The site considered here, on peptidase S1 from Alphaproteobacteria, poses a problem of mixed chemistry. It is built mostly from loops, where hydrophobic side chains lie among charged groups and exposed backbone, so a binder must cover the nonpolar surface without stranding polar atoms that would otherwise bond to water.

The target sequence is: MGRTAGGSTAAAQSGPDWSRPARYGDISLSSGFRSDPRRVSVVSGGRNRASDTASGCRGWVATAPDVQLTYQAGSVLPLILSVDSTSDTTLLVNDPNGRWHCDDDGGNDGLNPALTFSEPLSGVYDIWIGSYRQGENAQATLSISELYSE

The starting design is a helical minibinder of 88 residues: MESNEEVRRRLEQFLKMFEKRLERAKKLSKEELKDLMKEVVEKFLEGFGLSPEFAEYFEEAIEEMDEEEDMEEMIEKFRKILEELMSQ

Co-folded model of the target and the binder:
């Protein structure tokens, strides 16, 4: 219900679009997964202003998701998404119910965005790693964890 | 390369978060709780690159938990195990 099923091709084409294939691949994980954090190398940024899609979110993101995570949640552990980069990045996520979440300075040292899903839904999370500054593209690492943020 | 301070930060962050999840943990059976504890320890040890003998040491401590202890006692012992892990 939270995703536009028949969204107009003309109107729905502006901004981040979860229906597109993820640029850096798809990951499937179940709670308890090994190699925690699971890490994905990406390049941040894109031409879309995140605030145009999700009020209060900052940064510039690609149209396609950077990573698509299919997650089977457990009963106790949270799902934690965080980004590590020497550049100022942002994190934008569309959850399995189609809700937008974002962060730009809640991570380890104020430059690493993080989102904690304390009661994570099972399903598909579409993930964008944005740049804080328009036109910037920087090497970044997405970390997927049930234990801590980067 | 992860510093000892960073390892401690990660474990402290997890402990703080786990405290908020105690009600969910208490819904597990004792065997399920032990399995979760071992899972968490193994995940941390793998991430830190510590030797398998550390894993065996901590997992034996979890196995040795008295089955007659209530869930709060087991969770407190788990906290002490994680604190010991922080000192490694």
């Amino acid at each position: 219900m939270g995703r536009t099923a028949g969204g107009s091709t003309a109107a729905a084409q502006s901004g981040p679009d979860w229906s597109r294939p993820a640029r850096y691949g798809d990951i499937s994980l179940s709670s308890g997964f090994r190699s925690d954090p699971r890490r994905v190398s990406v390049v941040s940024g894109g031409r879309n202003r995140a605030s145009d899609t999700a009020s209060g979110c900052r940064g510039w993101v690609a149209t396609a998701p950077d990573v698509q995570l299919t997650y089977q949640a457990g009963s106790v552990l949270p799902l934690i998404l965080s980004v590590d980069s020497t550049s100022d990045t942002t994190l934008l996520v569309n959850d399995p119910n189609g809700r937008w979440h974002c962060d730009d300075d809640g991570g380890n040292d104020g430059l690493n965005p993080a989102l904690t899903f304390s009661e994570p839904l099972s399903g598909v999370y579409d993930i964008w790693i944005g740049s804080y500054r328009q036109g910037e593209n920087a090497q970044a690492t997405l970390s997927i964890s049930e234990l801590y943020s980067e | 390369m992860e510093s000892n301070e960073e390892v401690r930060r990660r474990l402290e962050q997890f402990l703080k978060m786990f405290e908020k999840r105690l009600e969910r943990a208490k819904k597990l059976s004792k065997e399920e709780l032990k399995d979760l504890m071992k899972e968490v320890v193994e995940k941390f040890l793998e991430g830190f690159g510590l030797s398998p003998e550390f894993a065996e040491y901590f997992e034996e401590a979890i196995e040795e938990m008295d089955e007659e202890e209530d869930m709060e006692e087991m969770i407190e012992k788990f906290r002490k195990i994680l604190e010991e892990l922080m000192s490694q």

All structures and outcomes below are predictions from a structural model, plausible but untested by experiment. Each round mutates the working design, the best found so far, and is compared with it.

The first round, R24Q/E42P, leaves computed binding about level. In the binder's first helix, Arg24 forms a salt bridge with target Glu119 and a hydrogen bond to the Ser75 backbone, while Glu42 in the second helix pairs with target Arg34. Both replacements only graze the target. Binder Arg21 picks up contacts with Ser75 and Glu119, which may compensate, and the starting design is retained.

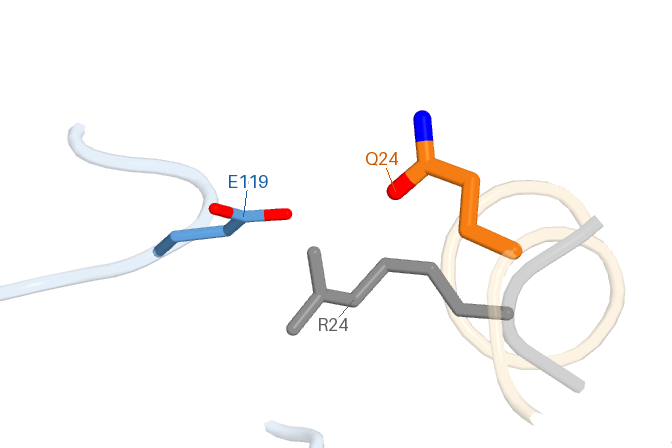
R24Q near target Glu119, with the old binder laid onto the new pose, the old side chain gray, the new one orange and the target blue. Only one of the repeated predictions is pictured each time, with dashes for its possible hydrogen bonds; some don't hold up in repeat predictions, and the text doesn't count them.

L36K/E42L ranks far lower. Leu36, in the binder's second helix, normally rests against target Val76 and Leu77, and the variant cannot be placed reliably on the target. A charge on that hydrophobic patch is a likely cause, although replacing binder Glu42 also removes its salt bridge.

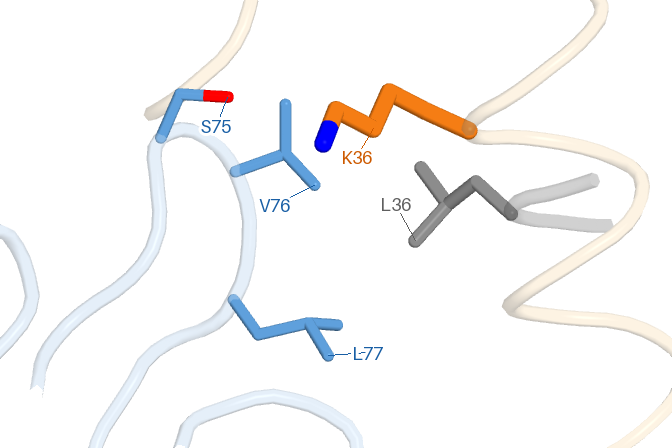
L36K beside target Ser75, Val76 and Leu77.

With F14L/E46K, computed binding goes down sharply. Binder Phe14, in the first helix, had covered target Leu77 and Leu147, while Glu46, in the second, lay against target Arg34 and bonded to the Ser35 backbone. No dependable pose emerges. Leucine may underfill the patch and lysine may repel Arg34, but the effects cannot be separated.

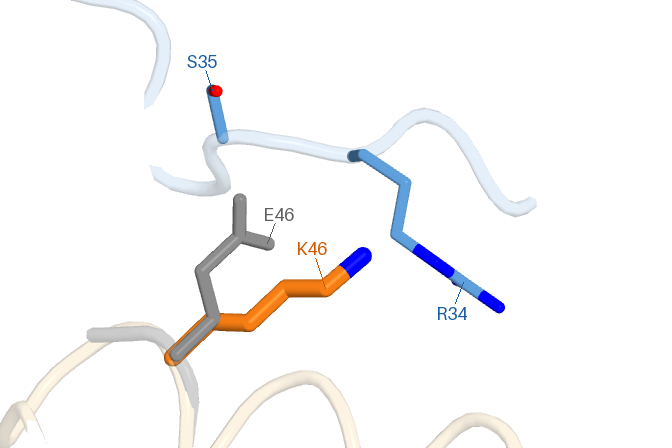
E46K, laid onto the earlier pose, near target Arg34 and Ser35.

F18M/E46W comes out far behind in the prediction. Phe18, in the binder's first helix, had only brushed target Val76, whereas Glu46 supplied a backbone hydrogen bond. With the variant's placement uncertain, either the loss of the phenyl ring or the bulk of tryptophan could be responsible.

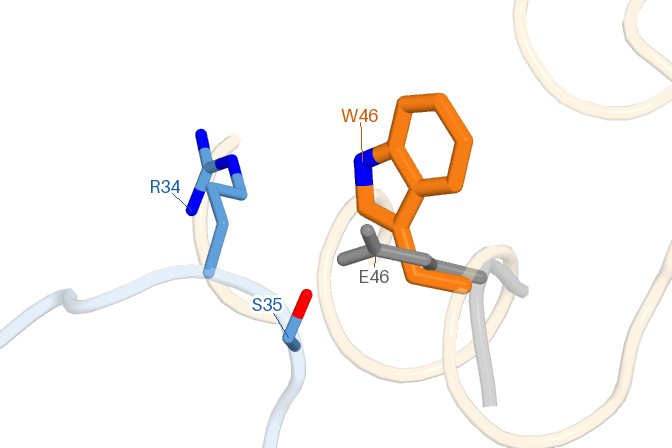
E46W, superimposed on the earlier pose, with target Arg34 and Ser35.

M17N is predicted to improve binding and enters the working design. The methionine, in the binder's first helix, packed against target Pro78 and Leu147; asparagine makes only glancing contact with Ile80 and Leu147. Binder Arg21 also loses its contacts with target Ser118. A small polar residue may sit more easily here, but the contacts do not explain the gain.

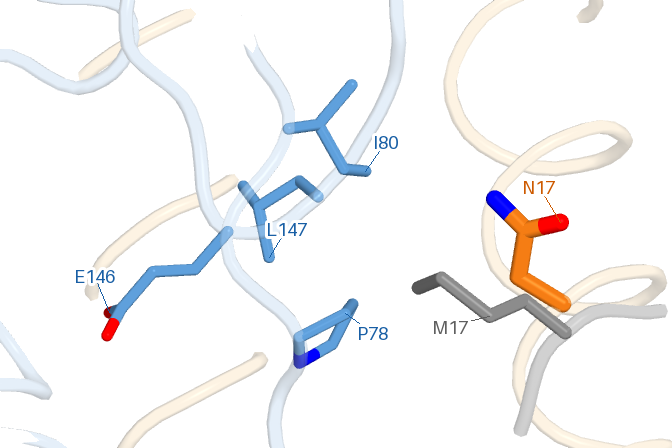
M17N among target Pro78, Ile80, Glu146 and Leu147.

R10H is far inferior by the score. Arg10, in the binder's first helix, both lies against target Tyr148 and hydrogen-bonds to it. Histidine keeps the packing, escapes the like charge of target Arg39 and bonds to the Ser149 backbone instead. However, binder Arg9 loses its own bond to that backbone, and binder Gln13 leaves Tyr148, suggesting that arginine supports a wider network.

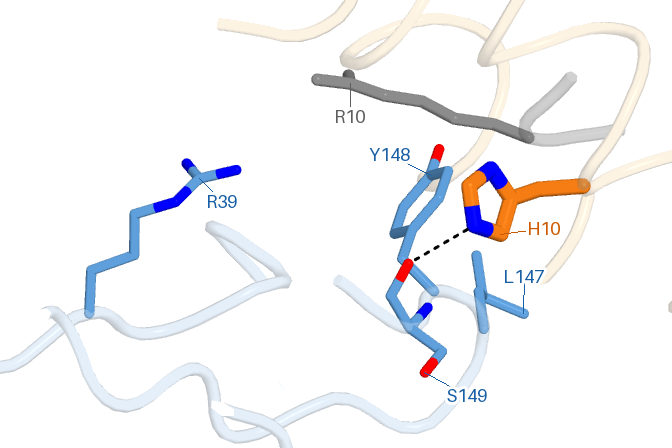
R10H with target Arg39, Tyr148 and Ser149.

F14I/N17F is predicted to impair binding severely. It removes the binder's aromatic ring from target Leu77 and Leu147 and adds one a helical turn away, where asparagine made little contact. No reliable complex results, and either poor packing by the branched isoleucine or crowding by the new ring could contribute.

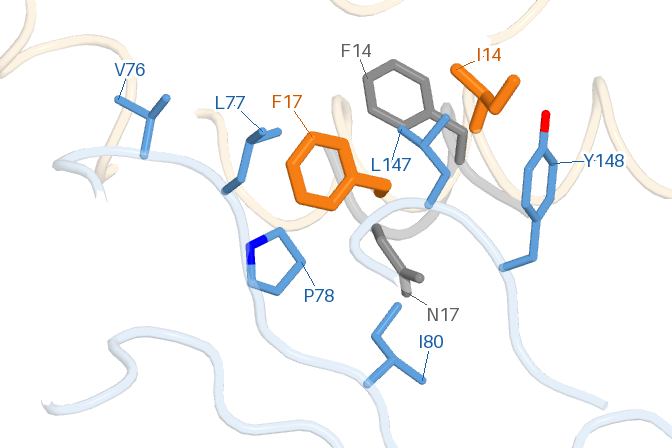
F14I/N17F facing target Leu77, Pro78, Ile80 and Leu147.

V40Y/E46W ranks much lower. Val40, in the binder's second helix, just reaches target Leu77, and tyrosine may be too large for that space. The variant has no trustworthy pose, and because tryptophan again replaces binder Glu46 alongside another mutation, its own cost remains unknown.

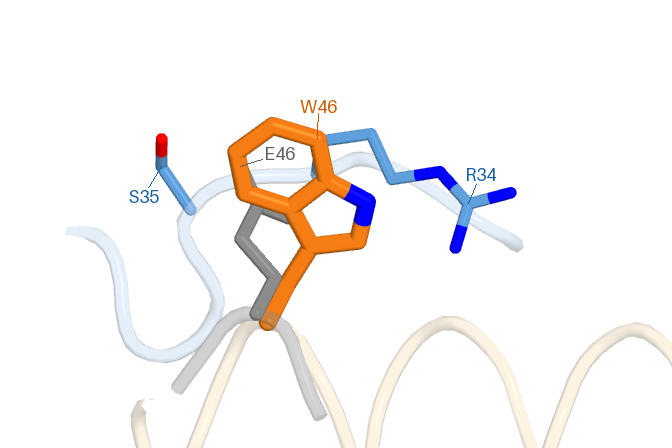
E46W near target Arg34 and Ser35, with the variant laid onto the earlier pose.

R21K sends computed binding down steeply. In the working design, Arg21 stretches from the first helix across target Val76 and Pro78. Lysine gives up both for contact with target Ser118 and a hydrogen bond to its backbone. Since the charge is unchanged, arginine's reach and flat guanidinium group probably matter.

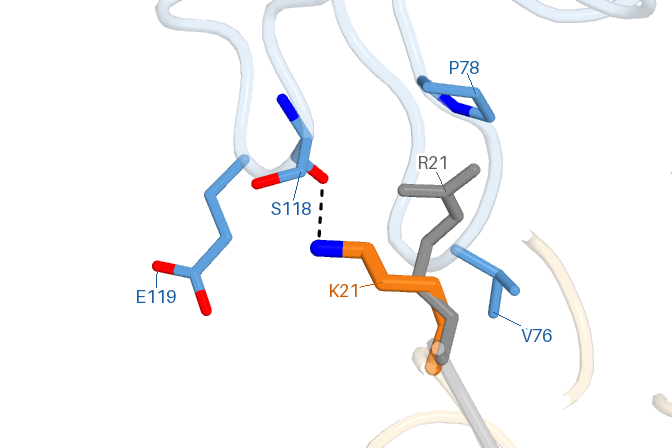
R21K among target Val76, Pro78, Ser118 and Glu119.

Q13E/R24N comes out ahead in the prediction, and both first-helix mutations join M17N in the working design. Glu13 preserves glutamine's packing against target Tyr148 and Ser149 and its hydrogen bonds to Ser149. Asn24 keeps the bond to the target's Ser75 backbone but drops the Glu119 salt bridge. Nearby, binder Asn17 takes over contact with target Pro78 from Arg21, which now bonds to the backbone of Ser75 and Ser118. Better backbone pairing may underlie the gain, though neither mutation can be credited alone.

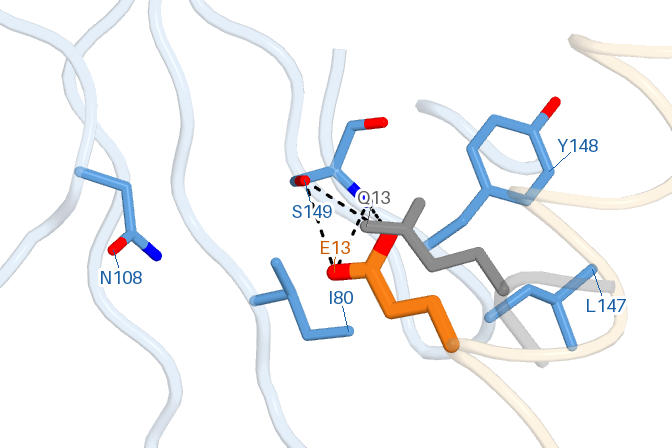
Q13E near target Asn108, Tyr148 and Ser149.

F44Y is inferior by the score. Phe44, in the binder's second helix, contacts both Leu147 and Tyr148 of the target, whereas tyrosine retains only Leu147. The added hydroxyl presumably suits this largely nonpolar contact poorly.

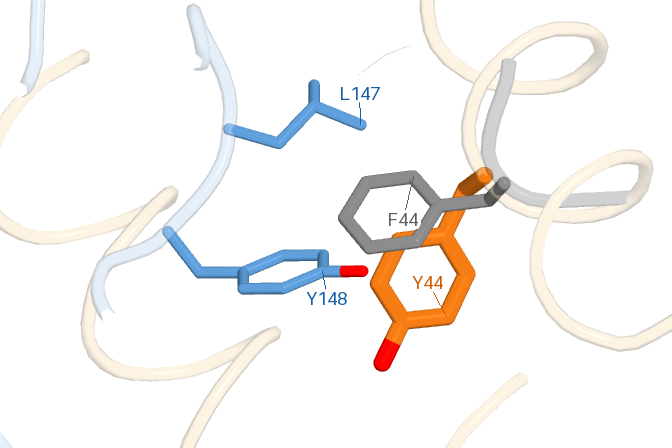
F44Y against target Leu147 and Tyr148.

R10H/K43R falls far behind in the prediction. In the binder's second helix, Arg43 preserves lysine's salt bridges to target Asp36 and Glu146 and its bond to the Phe33 backbone. His10 loses the hydrogen bond to target Tyr148 and the salt bridge to Glu150, and binder Arg9 and Glu13 release the Ser149 backbone. Given its earlier result, R10H is the likelier cause.

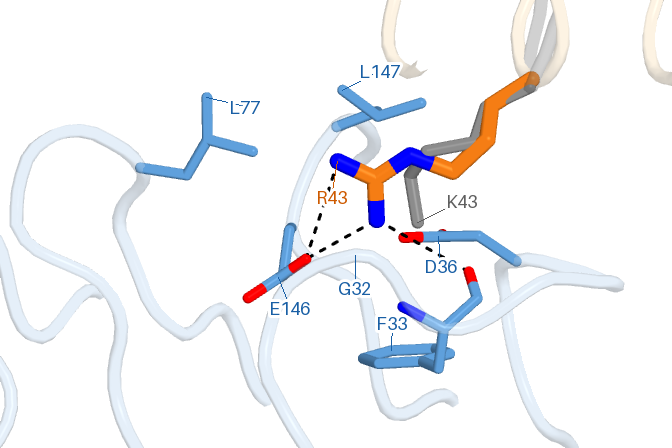
K43R with target Gly32, Phe33, Asp36 and Glu146.

G47A is predicted to impair binding greatly. Gly47, in the binder's second helix, makes no consistent contact, and the added methyl group only skims target Leu147. Binder Arg21 and Lys43 gain some packing, but Arg9 and Glu13 lose their bonds to the target's Ser149 backbone. Glycine may allow a close approach that even alanine disturbs.

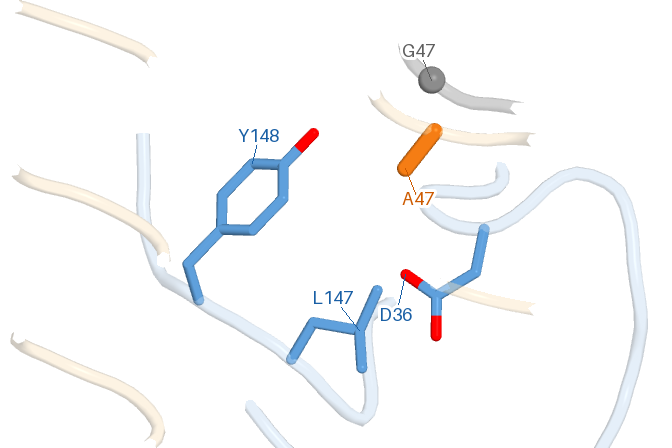
G47A near target Asp36, Leu147 and Tyr148.

R10H alone, applied to the current working design, ranks far lower. Histidine retains only packing against target Tyr148, the pose shifts, and binder Arg9 and Glu13 again lose the Ser149 backbone. This mutation is therefore sufficient for a large predicted loss without K43R.

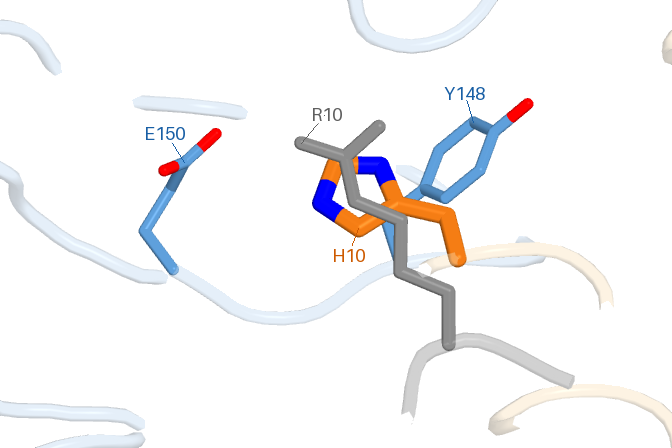
R10H beside target Tyr148 and Glu150.

With E39I, computed binding goes down. Both side chains lie against target Gly32 from the binder's second helix, so the contact changes occur elsewhere. Binder Glu13 gains a bond to target Asn108, but binder Phe14 leaves target Leu77, Arg9 loses its backbone bond, and Arg10 nears the like charge of target Arg39. The link between these changes and the isoleucine is unclear.

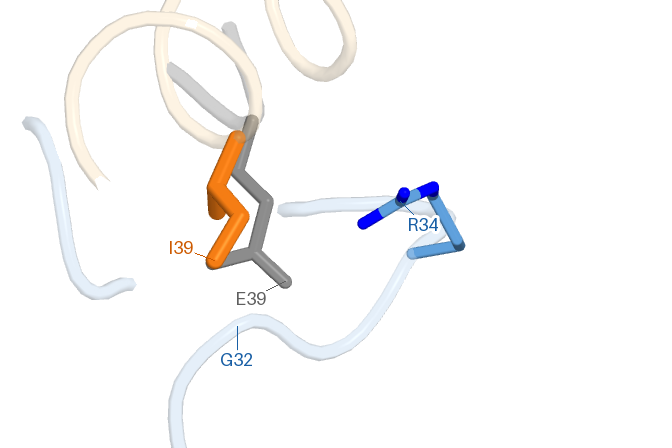
E39I next to target Gly32 and Arg34.

V40I ranks about the same and is not carried forward. The larger side chain meets target Leu77 more fully than valine did, while binder Phe14 loses contact with that leucine. One hydrophobic contact appears to replace another.

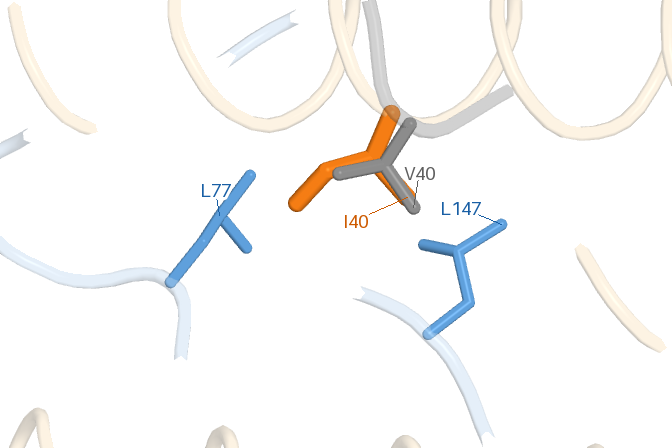
V40I with target Leu77 and Leu147.

E46G is far inferior by the score. Glycine removes the binder's salt bridge from this position to target Arg34 and its bond to the Ser35 backbone. Despite some new packing nearby, binder Asn24, Leu36 and Phe44 lose target Ser75, Leu77 and Tyr148, respectively. Leaving the loop uncovered and making the helix more flexible could both contribute.

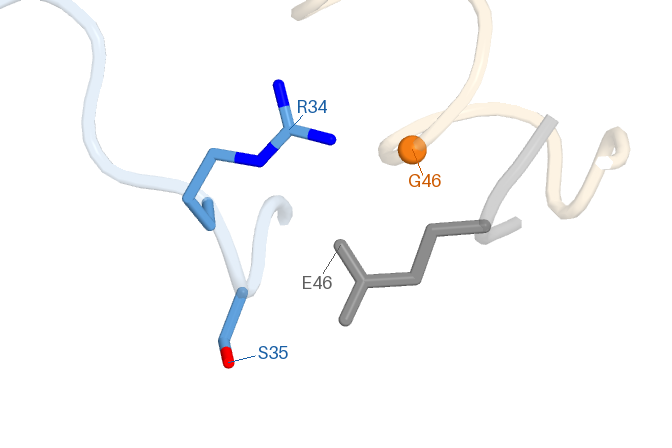
E46G opposite target Arg34 and Ser35.

E42Y/E46R comes out far behind in the prediction. Both binder glutamates had formed salt bridges with target Arg34. Tyr42 now lies against it, while Arg46 hardly reaches it and makes no bond to Ser35. Binder Glu39 supplies a new bridge, apparently too little to offset the lost pairs and the positive charge placed near Arg34.

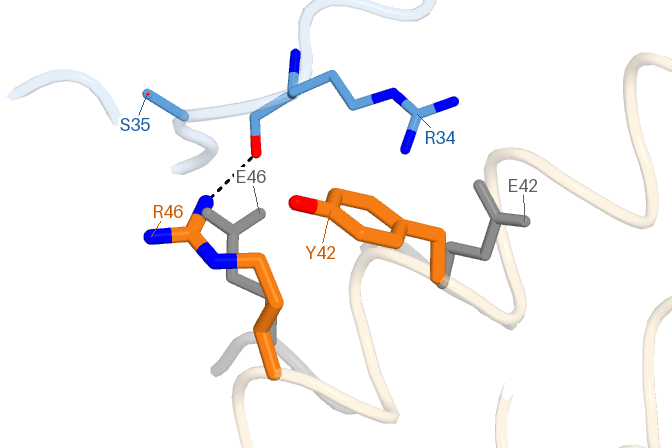
E42Y/E46R around target Arg34 and Ser35.

E46Y leaves computed binding essentially unchanged, and the working design keeps glutamate. Tyrosine gives up the salt bridge and backbone bond but packs against target Ser35 and Asp36. A negative charge is thus dispensable here in the model, probably because covering the loop can substitute for polar bonding.

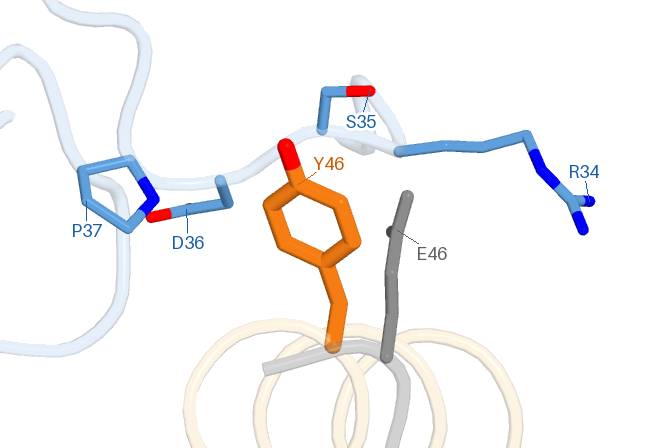
E46Y against target Arg34, Ser35, Asp36 and Pro37.

The best design overall carries Q13E/M17N/R24N, ranks far higher than the start and has a confidently predicted interface. Its sequence is: MESNEEVRRRLEEFLKNFEKRLENAKKLSKEELKDLMKEVVEKFLEGFGLSPEFAEYFEEAIEEMDEEEDMEEMIEKFRKILEELMSQ

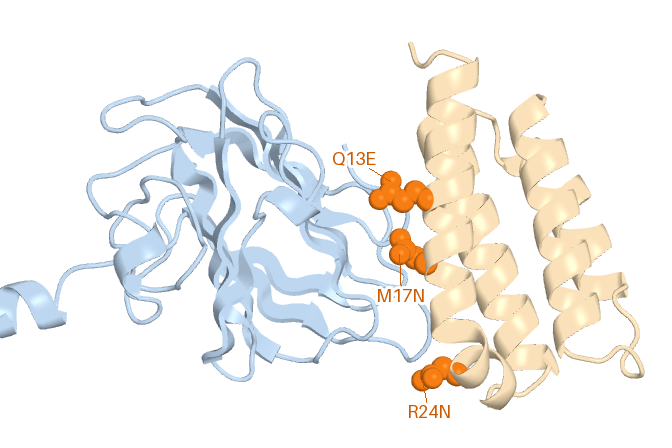
The final complex, with the target pale blue, the binder pale orange and the side chains changed by Q13E/M17N/R24N as orange spheres.

The predictions favor a binder with a hydrophobic center and a polar rim. At the center, binder Phe14, Phe18, Leu36 and Phe44 cover target Val76, Leu77, Leu147 and Tyr148, with valine or isoleucine at position 40 and glycine at 47. Along the first helix, the model prefers arginine at 10 for target Tyr148 and Glu150, arginine at 21 for Val76 and the nearby backbone, and asparagine at 17. Binder Glu13 and Asn24, favored as a pair, bond to the backbone of target Ser149 and Ser75. On the second helix, Lys43 pairs with target Asp36 and Glu146, and position 46 engages the loop around target Ser35 through either glutamate's polar bonds or tyrosine's packing.

The binder substitutions to avoid, by these predictions, include several that look mild: histidine at 10, lysine at 21, tyrosine at 44 and alanine at 47. Isoleucine at 39 and glycine at 46 are also disfavored. Aliphatic replacements for Phe14 or Phe18, a charge at 36, aromatic bulk at 17 or 40, and tryptophan or a positive charge at 46 appear risky as well, although that evidence comes only from paired mutations.